# A nanobody against the fimbrial protein MyfA

The surface that this nanobody covered on MyfA, a fimbrial protein of Yersinia enterocolitica, was part strand and part loop. The strands presented tryptophans and other aromatic rings among polar and acidic side chains, while the neighbouring loops offered backbone groups and more polar side chains for hydrogen bonding.

Target sequence: EPTVINSKDISATKTVKEGGSFSVEFKATENEIVSGKLDADTPAFHLVMSDSGEHKGWNVRPTGASEGGQMVSADGTRVDLHTNELSWDNDHWWIDDGSERVEATFFLAAGDEVKAGEYQFTGRVEEYVE

Starting nanobody: ELQLVESGGGLVQAGGSLTVSCAASGFKNKNNARGWSRQAPGKERELVAAITGRGTATYADTVKGRFTISRDNAKNTLYLQMNSLKPEDTAMYYCAAETTGRPGNPFEALDYWGQGTQVTVSG

Modelled complex:
């Protein structure tokens, strides 16, 4: 029969998150952009779309002043956004990709003339199953 | 390495039909727009037809109603069915692809080109 000569209690917590963890993160990239003609494709925004649930793909729809896929300044200056990860059809970007995580970088094209200003992009992410 | 390889060109009589095809390989996003352009001797290259990954087609006025663009995304293959051919359709036909997701008309999105296949319409 063992004789207990020392003891210590142990405890830990494990969090179980709710299922269906749909999330979207959209933010300006960290790089500085200087006005003038761009020497190279220049990142402007980064998007992450996530869902561990089953899905077929994603739409990214520009809204408001950004309709047409542009970032827009207060004085109405518009600059096209491009991305290598999504395709454009009519009025939105899209991708058939059932992966849990899809990332896209939106960039200004090399050769574009960009006026100084504060530019905004607004849009809506839609997850679809068919 | 990106490749667009055209095939199916040839000699055909006026009023006839011909299908040209394009096999694509090496493209990261297989759902981007595809299209066809053509260049006749001594002329500038002109866009003929384009199609989005979801199947929306756009045509030049000179071919509308006679040409049909289609794609098989599973085979990564693009087709152009040309009917009611005229001598002025004689040209080198180039397959084209979009390499980036650019907003706008699919004709404006095409930025990569194949080597071409010759179509000659006699009569």
């Amino acid at each position: 029969e063992p004789t207990v000569i020392n003891s210590k209690d142990i405890s830990a917590t494990k969090t179980v998150k709710e299922g269906g963890s749909f999330s979207v993160e959209f933010k300006a990239t960290e790089n500085e952009i200087v006005s003038g003609k761009l020497d190279a494709d220049t990142p402007a925004f980064h998007l992450v779309m996530s869902d561990s649930g089953e899905h077929k793909g994603w739409n990214v729809r520009p809204t408001g002043a950004s309709e047409g896929g542009q970032m827009v300044s207060a004085d109405g200056t518009r600059v096209d956004l491009h991305t290598n990860e999504l395709s454009w059809d009519n009025d939105h970007w899209w991708i058939d990709d059932g992966s849990e995580r899809v990332e896209a970088t939106f960039f200004l094209a090399a050769g574009d003339e960009v006026k100084a200003g504060e530019y905004q992009f607004t849009g809506r992410v839609e997850e679809y199953v068919e | 390495e990106l490749q667009l390889v055209e095939s199916g060109g040839g000699l055909v009589q006026a009023g006839g039909s011909l299908t040209v095809s394009c096999a694509a390989s090496g493209f990261k996003n297989k759902n981007n727009a595809r299209g066809w352009s053509r260049q006749a001797p001594g002329k500038e290259r002109e866009l003929v037809a384009a199609i989005t990954g979801r199947g929306t087609a756009t045509y030049a006025d000179t071919v509308k109603g006679r040409f049909t663009i289609s794609r098989d995304n599973a085979k990564n293959t693009l087709y152009l069915q040309m009917n009611s051919l005229k001598p002025e359709d004689t040209a080198m036909y180039y397959c084209a692809a979009e390499t980036t997701g650019r907003p706008g008309n699919p004709f404006e999105a095409l930025d990569y080109w194949g080597q071409g296949t010759q179509v000659t319409v006699s009569g």

All structures and outcomes here were computed rather than measured, with each effect judged by comparing predicted interfaces. Residues are numbered sequentially along each chain, not by an antibody scheme.

In the starting model, all three of the nanobody's binding loops (CDRs) reached MyfA. In CDR1, N29 and N32 hydrogen-bonded to target S87, and N31 rested against target W94. In CDR2, T52 engaged target D89, and R54 reached target N59, H92 and Y128. In CDR3, G101 bonded to target T83 and W93, R102 lay against target H82, and P103 sat among target G69, W88 and W93. Each round applied one or more swaps to the working design, meaning the best design up to that point.

## Round 1: T52→K/R54→E/R102→H

Predicted binding was weaker with T52→K/R54→E/R102→H. The swaps replaced the threonine bonded to target D89, the arginine bonded to target N59, H92 and Y128, and the arginine beside target H82. The variant could not be placed reliably, so its contacts were unknown. A glutamate near target D89 may have been repelled, but the effects of the three swaps could not be separated.

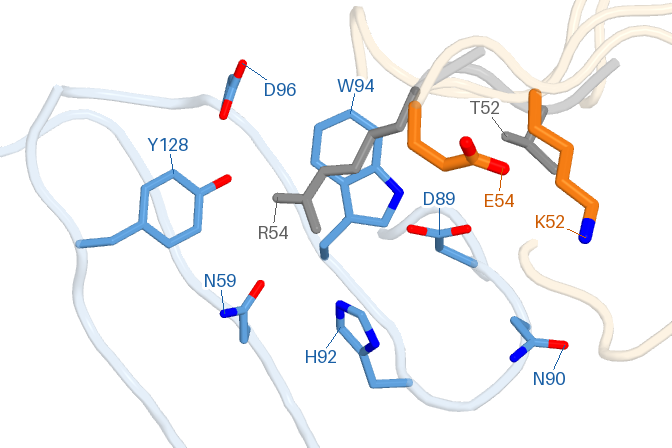
Binder swaps R54→E and T52→K near target N59, D89, H92, W94 and Y128, with old side chains gray, new ones orange and target residues blue. The close-ups each come from a single predicted structure, whose polar contacts are dashed; only those that persist from model to model count as bonds in the text.

## Round 2: R54→Y

R54→Y, made alone, weakened predicted binding. Besides its hydrogen bonds, this CDR2 arginine had lain along target D89 and W94. Tyrosine gave no dependable binding geometry. Its rigid ring and single hydroxyl probably could not stand in for a flexible chain whose charged tip donates hydrogen bonds in several directions.

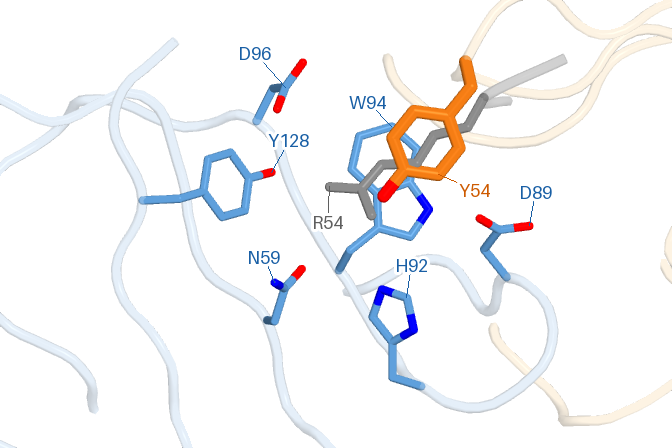
Binder swap R54→Y with target N59, D89, H92, W94 and Y128.

## Round 3: R102→L

The CDR3 swap R102→L led to weaker predicted binding. Arginine had rested against target H82, whereas the leucine variant's position on MyfA was uncertain. Leucine is shorter and uncharged, so the result suggested that hydrophobic bulk alone was not enough at this polar spot.

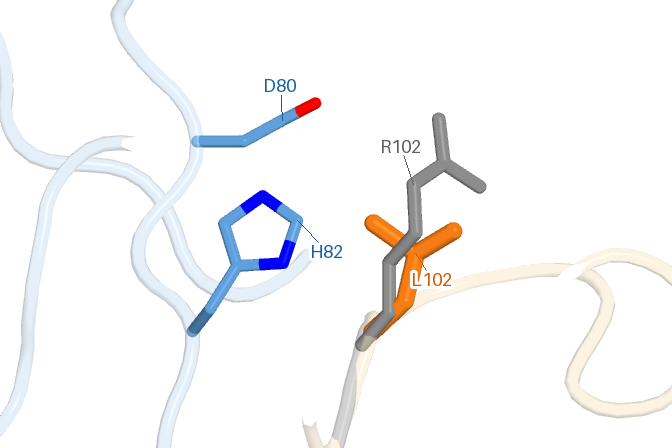
Binder swap R102→L beside target D80 and H82.

## Round 4: G53→R/T100→I/G101→M

With G53→R/T100→I/G101→M, binding was predicted to be weaker. Binder G53 had only grazed target W94, and binder T100 had brushed target H82, T83, N84 and F107. Binder G101 was more closely engaged, its backbone bonded to target W93 and to the backbone of target T83. No trustworthy arrangement emerged for the variant. Long side chains in place of glycines may have prevented such a close approach, though no swap was isolated.

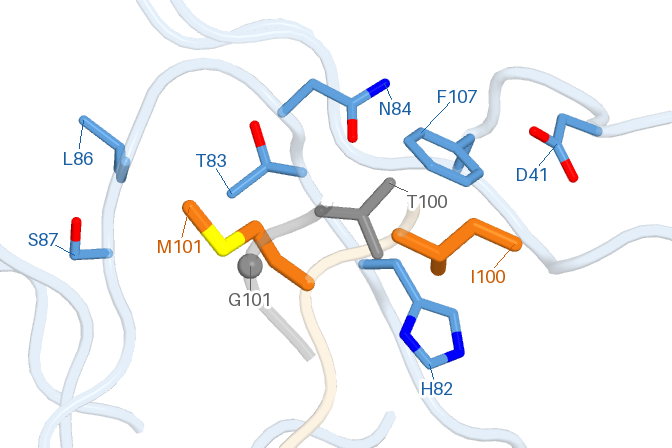
Binder swaps G101→M and T100→I with target H82, T83, N84 and F107.

## Round 5: R54→L/T100→N/G101→T

Predicted binding fell after R54→L/T100→N/G101→T. Leucine could not supply the side-chain hydrogen bonds of binder R54, and threonine put a branched side chain where the CDR3 backbone had met target T83. Either change, or the asparagine, could have contributed, and the modelled complex was too uncertain to tell.

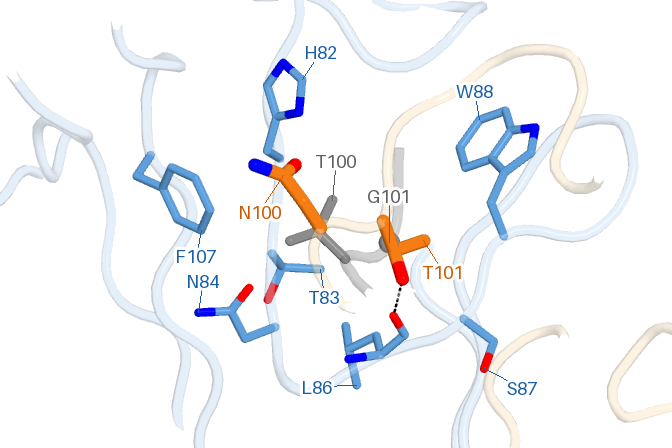
Binder swaps G101→T and T100→N with target H82, T83, W88 and F107.

## Round 6: T56→Y

T56→Y left predicted binding about the same. This CDR2 threonine had only skimmed target D89, and tyrosine found no lasting partner. Elsewhere, binder T52 and R54 lost their contacts with target D89, while binder N29 settled against target E85 and L86 and bonded to the L86 backbone. The gains and losses may have cancelled, and the swap was not kept.

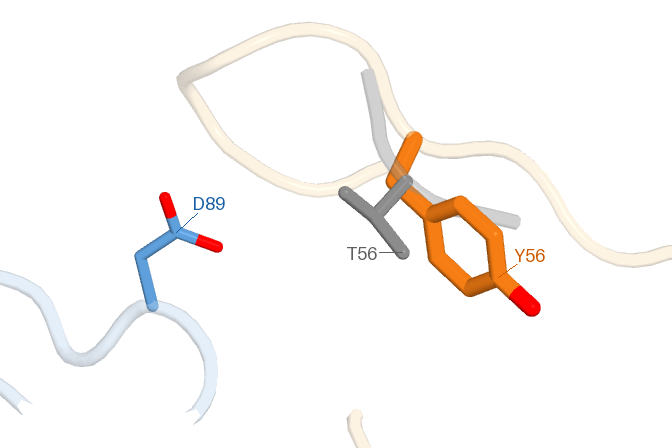
Binder swap T56→Y beside target D89.

## Round 7: L110→F

L110→F made no appreciable difference to predicted binding. The CDR3 leucine had no regular contact with MyfA, which may explain the indifference, although the phenylalanine variant could not be positioned with confidence. Leucine stayed.

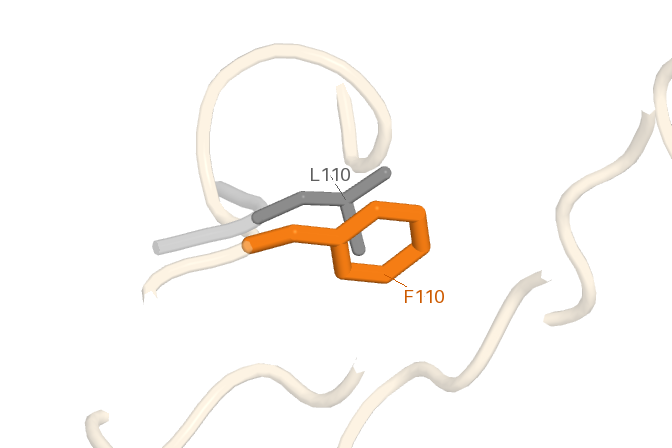
Binder swap L110→F, with no target residue near enough to draw.

## Round 8: P103→Y

Binding was computed to be weaker with P103→Y. The proline had nestled against target G69, W88 and W93, and the tyrosine variant had no well-defined placement. Proline both stiffens a loop and fits well against aromatic faces, and tyrosine may have been too large for this space. The starting nanobody remained the working design.

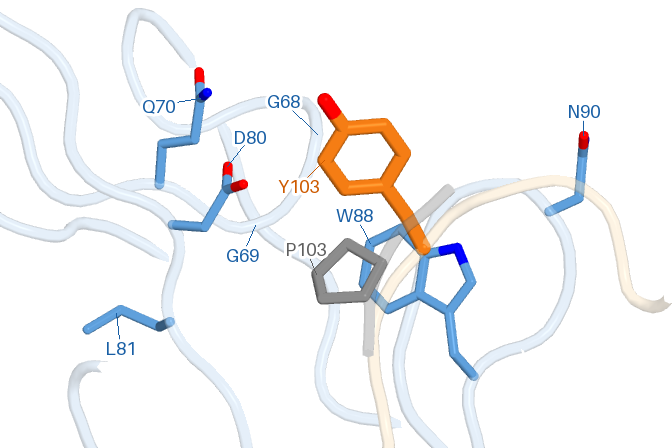
Binder swap P103→Y with target G68, G69, L81 and W88.

## Round 9: K28→P/E108→D/A109→V

K28→P/E108→D/A109→V strengthened predicted binding, and the variant became the working design. None of these positions, one in CDR1 and two in CDR3, held a stable contact with MyfA before or after. The gains appeared elsewhere: binder N29 bonded to the backbone of target L86, and binder T100 bonded to target H82 and leaned on target F107. The swaps may have adjusted the shapes of the loops, but none could be credited individually.

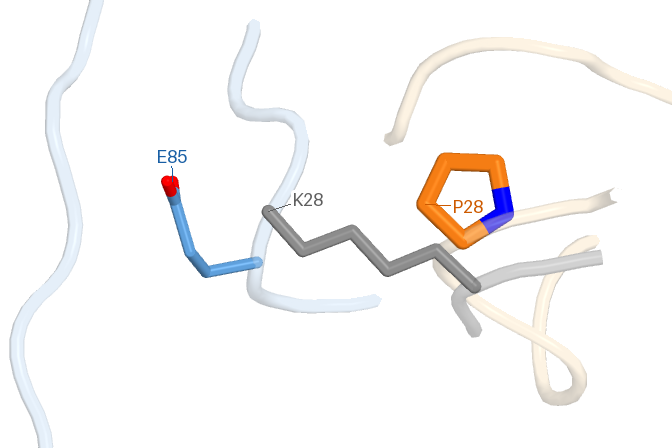
Binder swap K28→P near target E85.

## Round 10: T100→N/P103→R/N105→D

Against the new working design, T100→N/P103→R/N105→D gave weaker predicted binding. Binder T100 had been engaging target H82 and F107, binder P103 had fitted against target G68, G69, W88 and W93, and binder N105 had no consistent partner. The new contacts could not be established. Losing the proline was a plausible cause, given round 8, but the other swaps may have added to it.

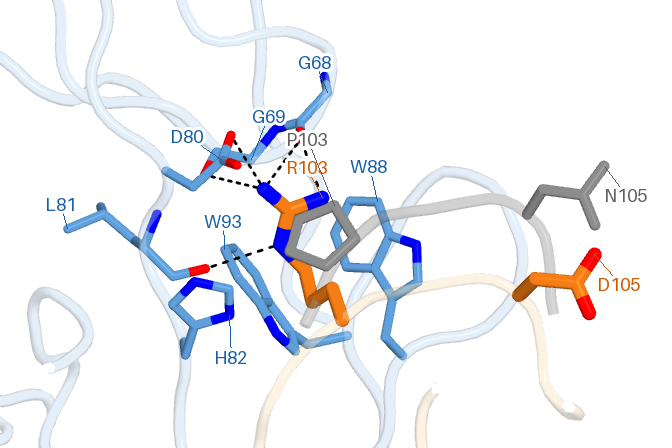
Binder swaps P103→R and N105→D with target G68, G69, W88 and W93.

## Round 11: E98→Q

Predicted binding grew stronger with E98→Q, which was carried forward. At this position near the base of CDR3, neither glutamate nor glutamine made a persistent contact with MyfA, so contacts did not explain the gain. The swap removed a negative charge while preserving size, which might have suited the loop's conformation or its approach to a surface bearing acidic residues.

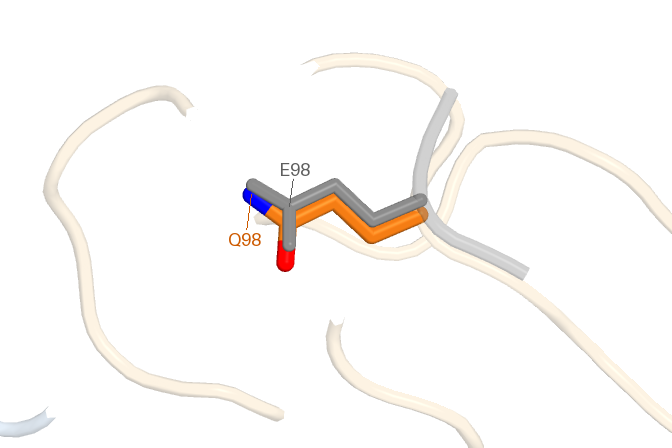
Binder swap E98→Q, with no target residue within drawing range.

## Round 12: T52→N/G53→I/R54→Y

T52→N/G53→I/R54→Y made predicted binding far weaker. This stretch of CDR2 had met target D89 and W94 and, through its arginine, bonded to target N59, H92 and Y128. The variant had no credible docking position. R54→Y had already been unfavorable alone in an earlier design, and changing its neighbours may have compounded the loss.

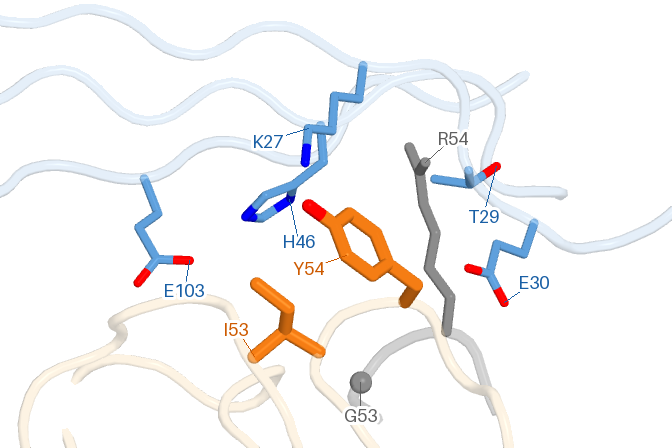
Binder swaps R54→Y and G53→I, with the old binder laid onto the new pose near target K27, T29, E30, H46 and E103.

## Round 13: P103→E

Far weaker predicted binding followed P103→E. The proline's seat against target G68, G69, W88 and W93 was largely nonpolar, and where the glutamate variant would sit was unclear. Burying a charge there would probably be costly. Together with the tyrosine and arginine variants, this pointed to a preference for proline's compact, rigid ring.

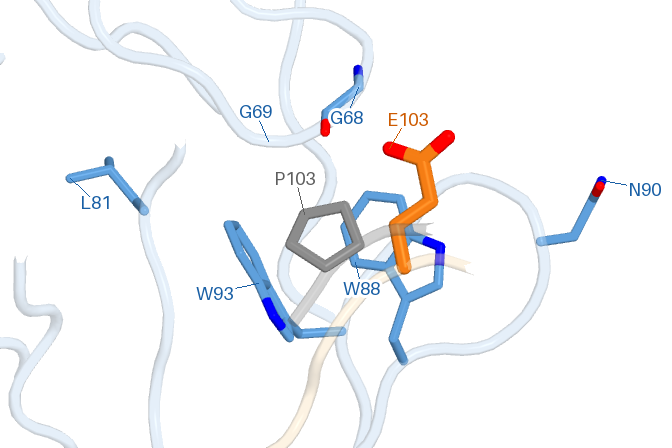
Binder swap P103→E with target G68, G69, W88 and W93.

## Round 14: D108→E

D108→E, which reversed one swap from round 9, left predicted binding essentially unchanged. Neither acid steadily touched MyfA. Binder P28 gained contact with target N84 and binder T100 pressed against target H82, while binder R102 lost a salt bridge to target D80 that the working design had by then acquired. Aspartate was retained, but it seemed unlikely to have been essential to the earlier gain.

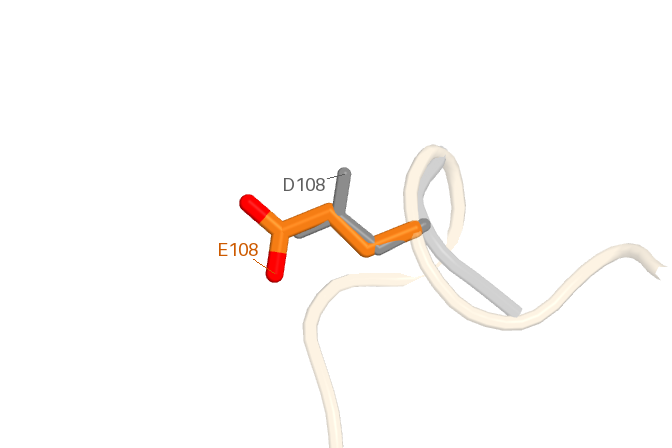
Binder swap D108→E, with no target residue close enough to show.

## Round 15: R54→I

R54→I reduced the predicted strength of binding. Isoleucine still lay against target D89 and W94, but the hydrogen bonds to target N59, H92 and Y128 were gone. The backbone bond from binder N31 to target S87 also disappeared, as did the salt bridge from binder R102 to target D80. Because the local packing survived, the result suggested that arginine's polar tip mattered, in keeping with the glutamate, tyrosine and leucine variants.

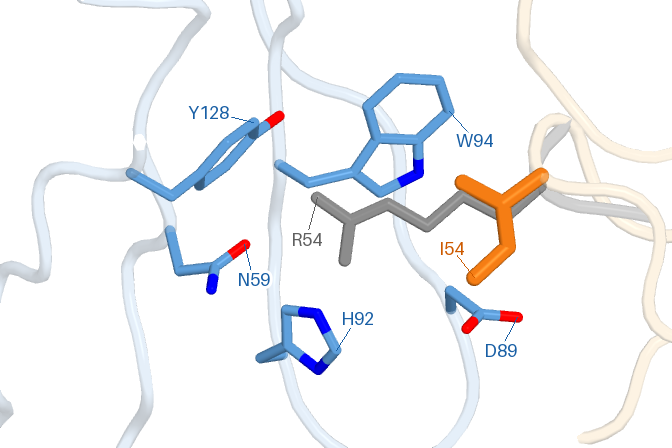
Binder swap R54→I with target N59, D89, H92, W94 and Y128.

## Round 16: N105→P

N105→P gave slightly stronger predicted binding and was kept. Neither residue had a regular partner on MyfA, so the contacts offered no explanation. Proline may have steadied CDR3 just beyond the segment that met the target.

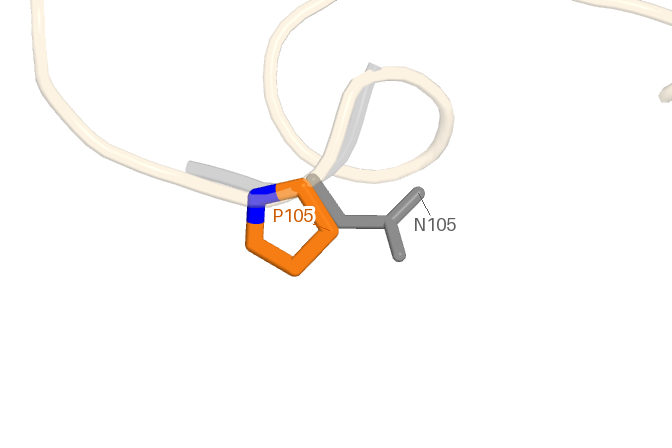
Binder swap N105→P, with no target residue near enough to appear.

## The final design

The best design overall came from round 16 and carried K28→P/E98→Q/N105→P/E108→D/A109→V. Its predicted binding was far stronger than that of the starting nanobody, although confidence in the modelled interface was only moderate.

Final nanobody: ELQLVESGGGLVQAGGSLTVSCAASGFPNKNNARGWSRQAPGKERELVAAITGRGTATYADTVKGRFTISRDNAKNTLYLQMNSLKPEDTAMYYCAAQTTGRPGPPFDVLDYWGQGTQVTVSG

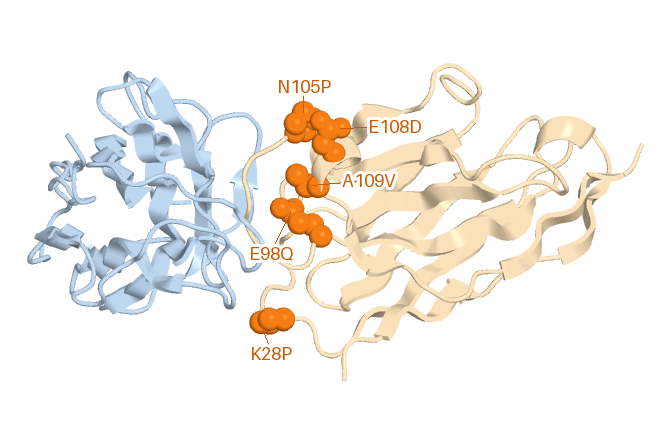
The whole final complex, with MyfA pale blue, the nanobody pale orange and the side chains that differ from the start shown as orange spheres.

## What MyfA wanted from a binder

The predictions most clearly favored keeping binder R54 and P103. Position 54 called for a long, positively charged hydrogen-bond donor that could lie along target D89 and W94 and reach target N59, H92 and Y128. Position 103 called for a compact nonpolar ring against target G68, G69, W88 and W93. Arginine was also preferred over leucine at binder position 102, where it ended up against target H82 and paired with target D80.

Small and polar residues completed the modelled interface. Binder T52 bonded to target D89, binder T100 engaged target H82 and F107, and the backbone of binder G101 bonded to target T83 and W93. These were changed only in combinations, so their individual requirements remained uncertain. Binder N29, N31 and N32 all bonded to target S87 and were never varied.

The predictions argued against hydrophobic or aromatic replacements for binder R54 and against bulky or acidic replacements for binder P103. Less directly, they disfavored an acid at position 54 and larger residues in place of binder G53 and G101. They favored preserving the contacting residues and tuning the loop positions around them, as with the neutral glutamine at 98 and, more modestly, the proline at 105.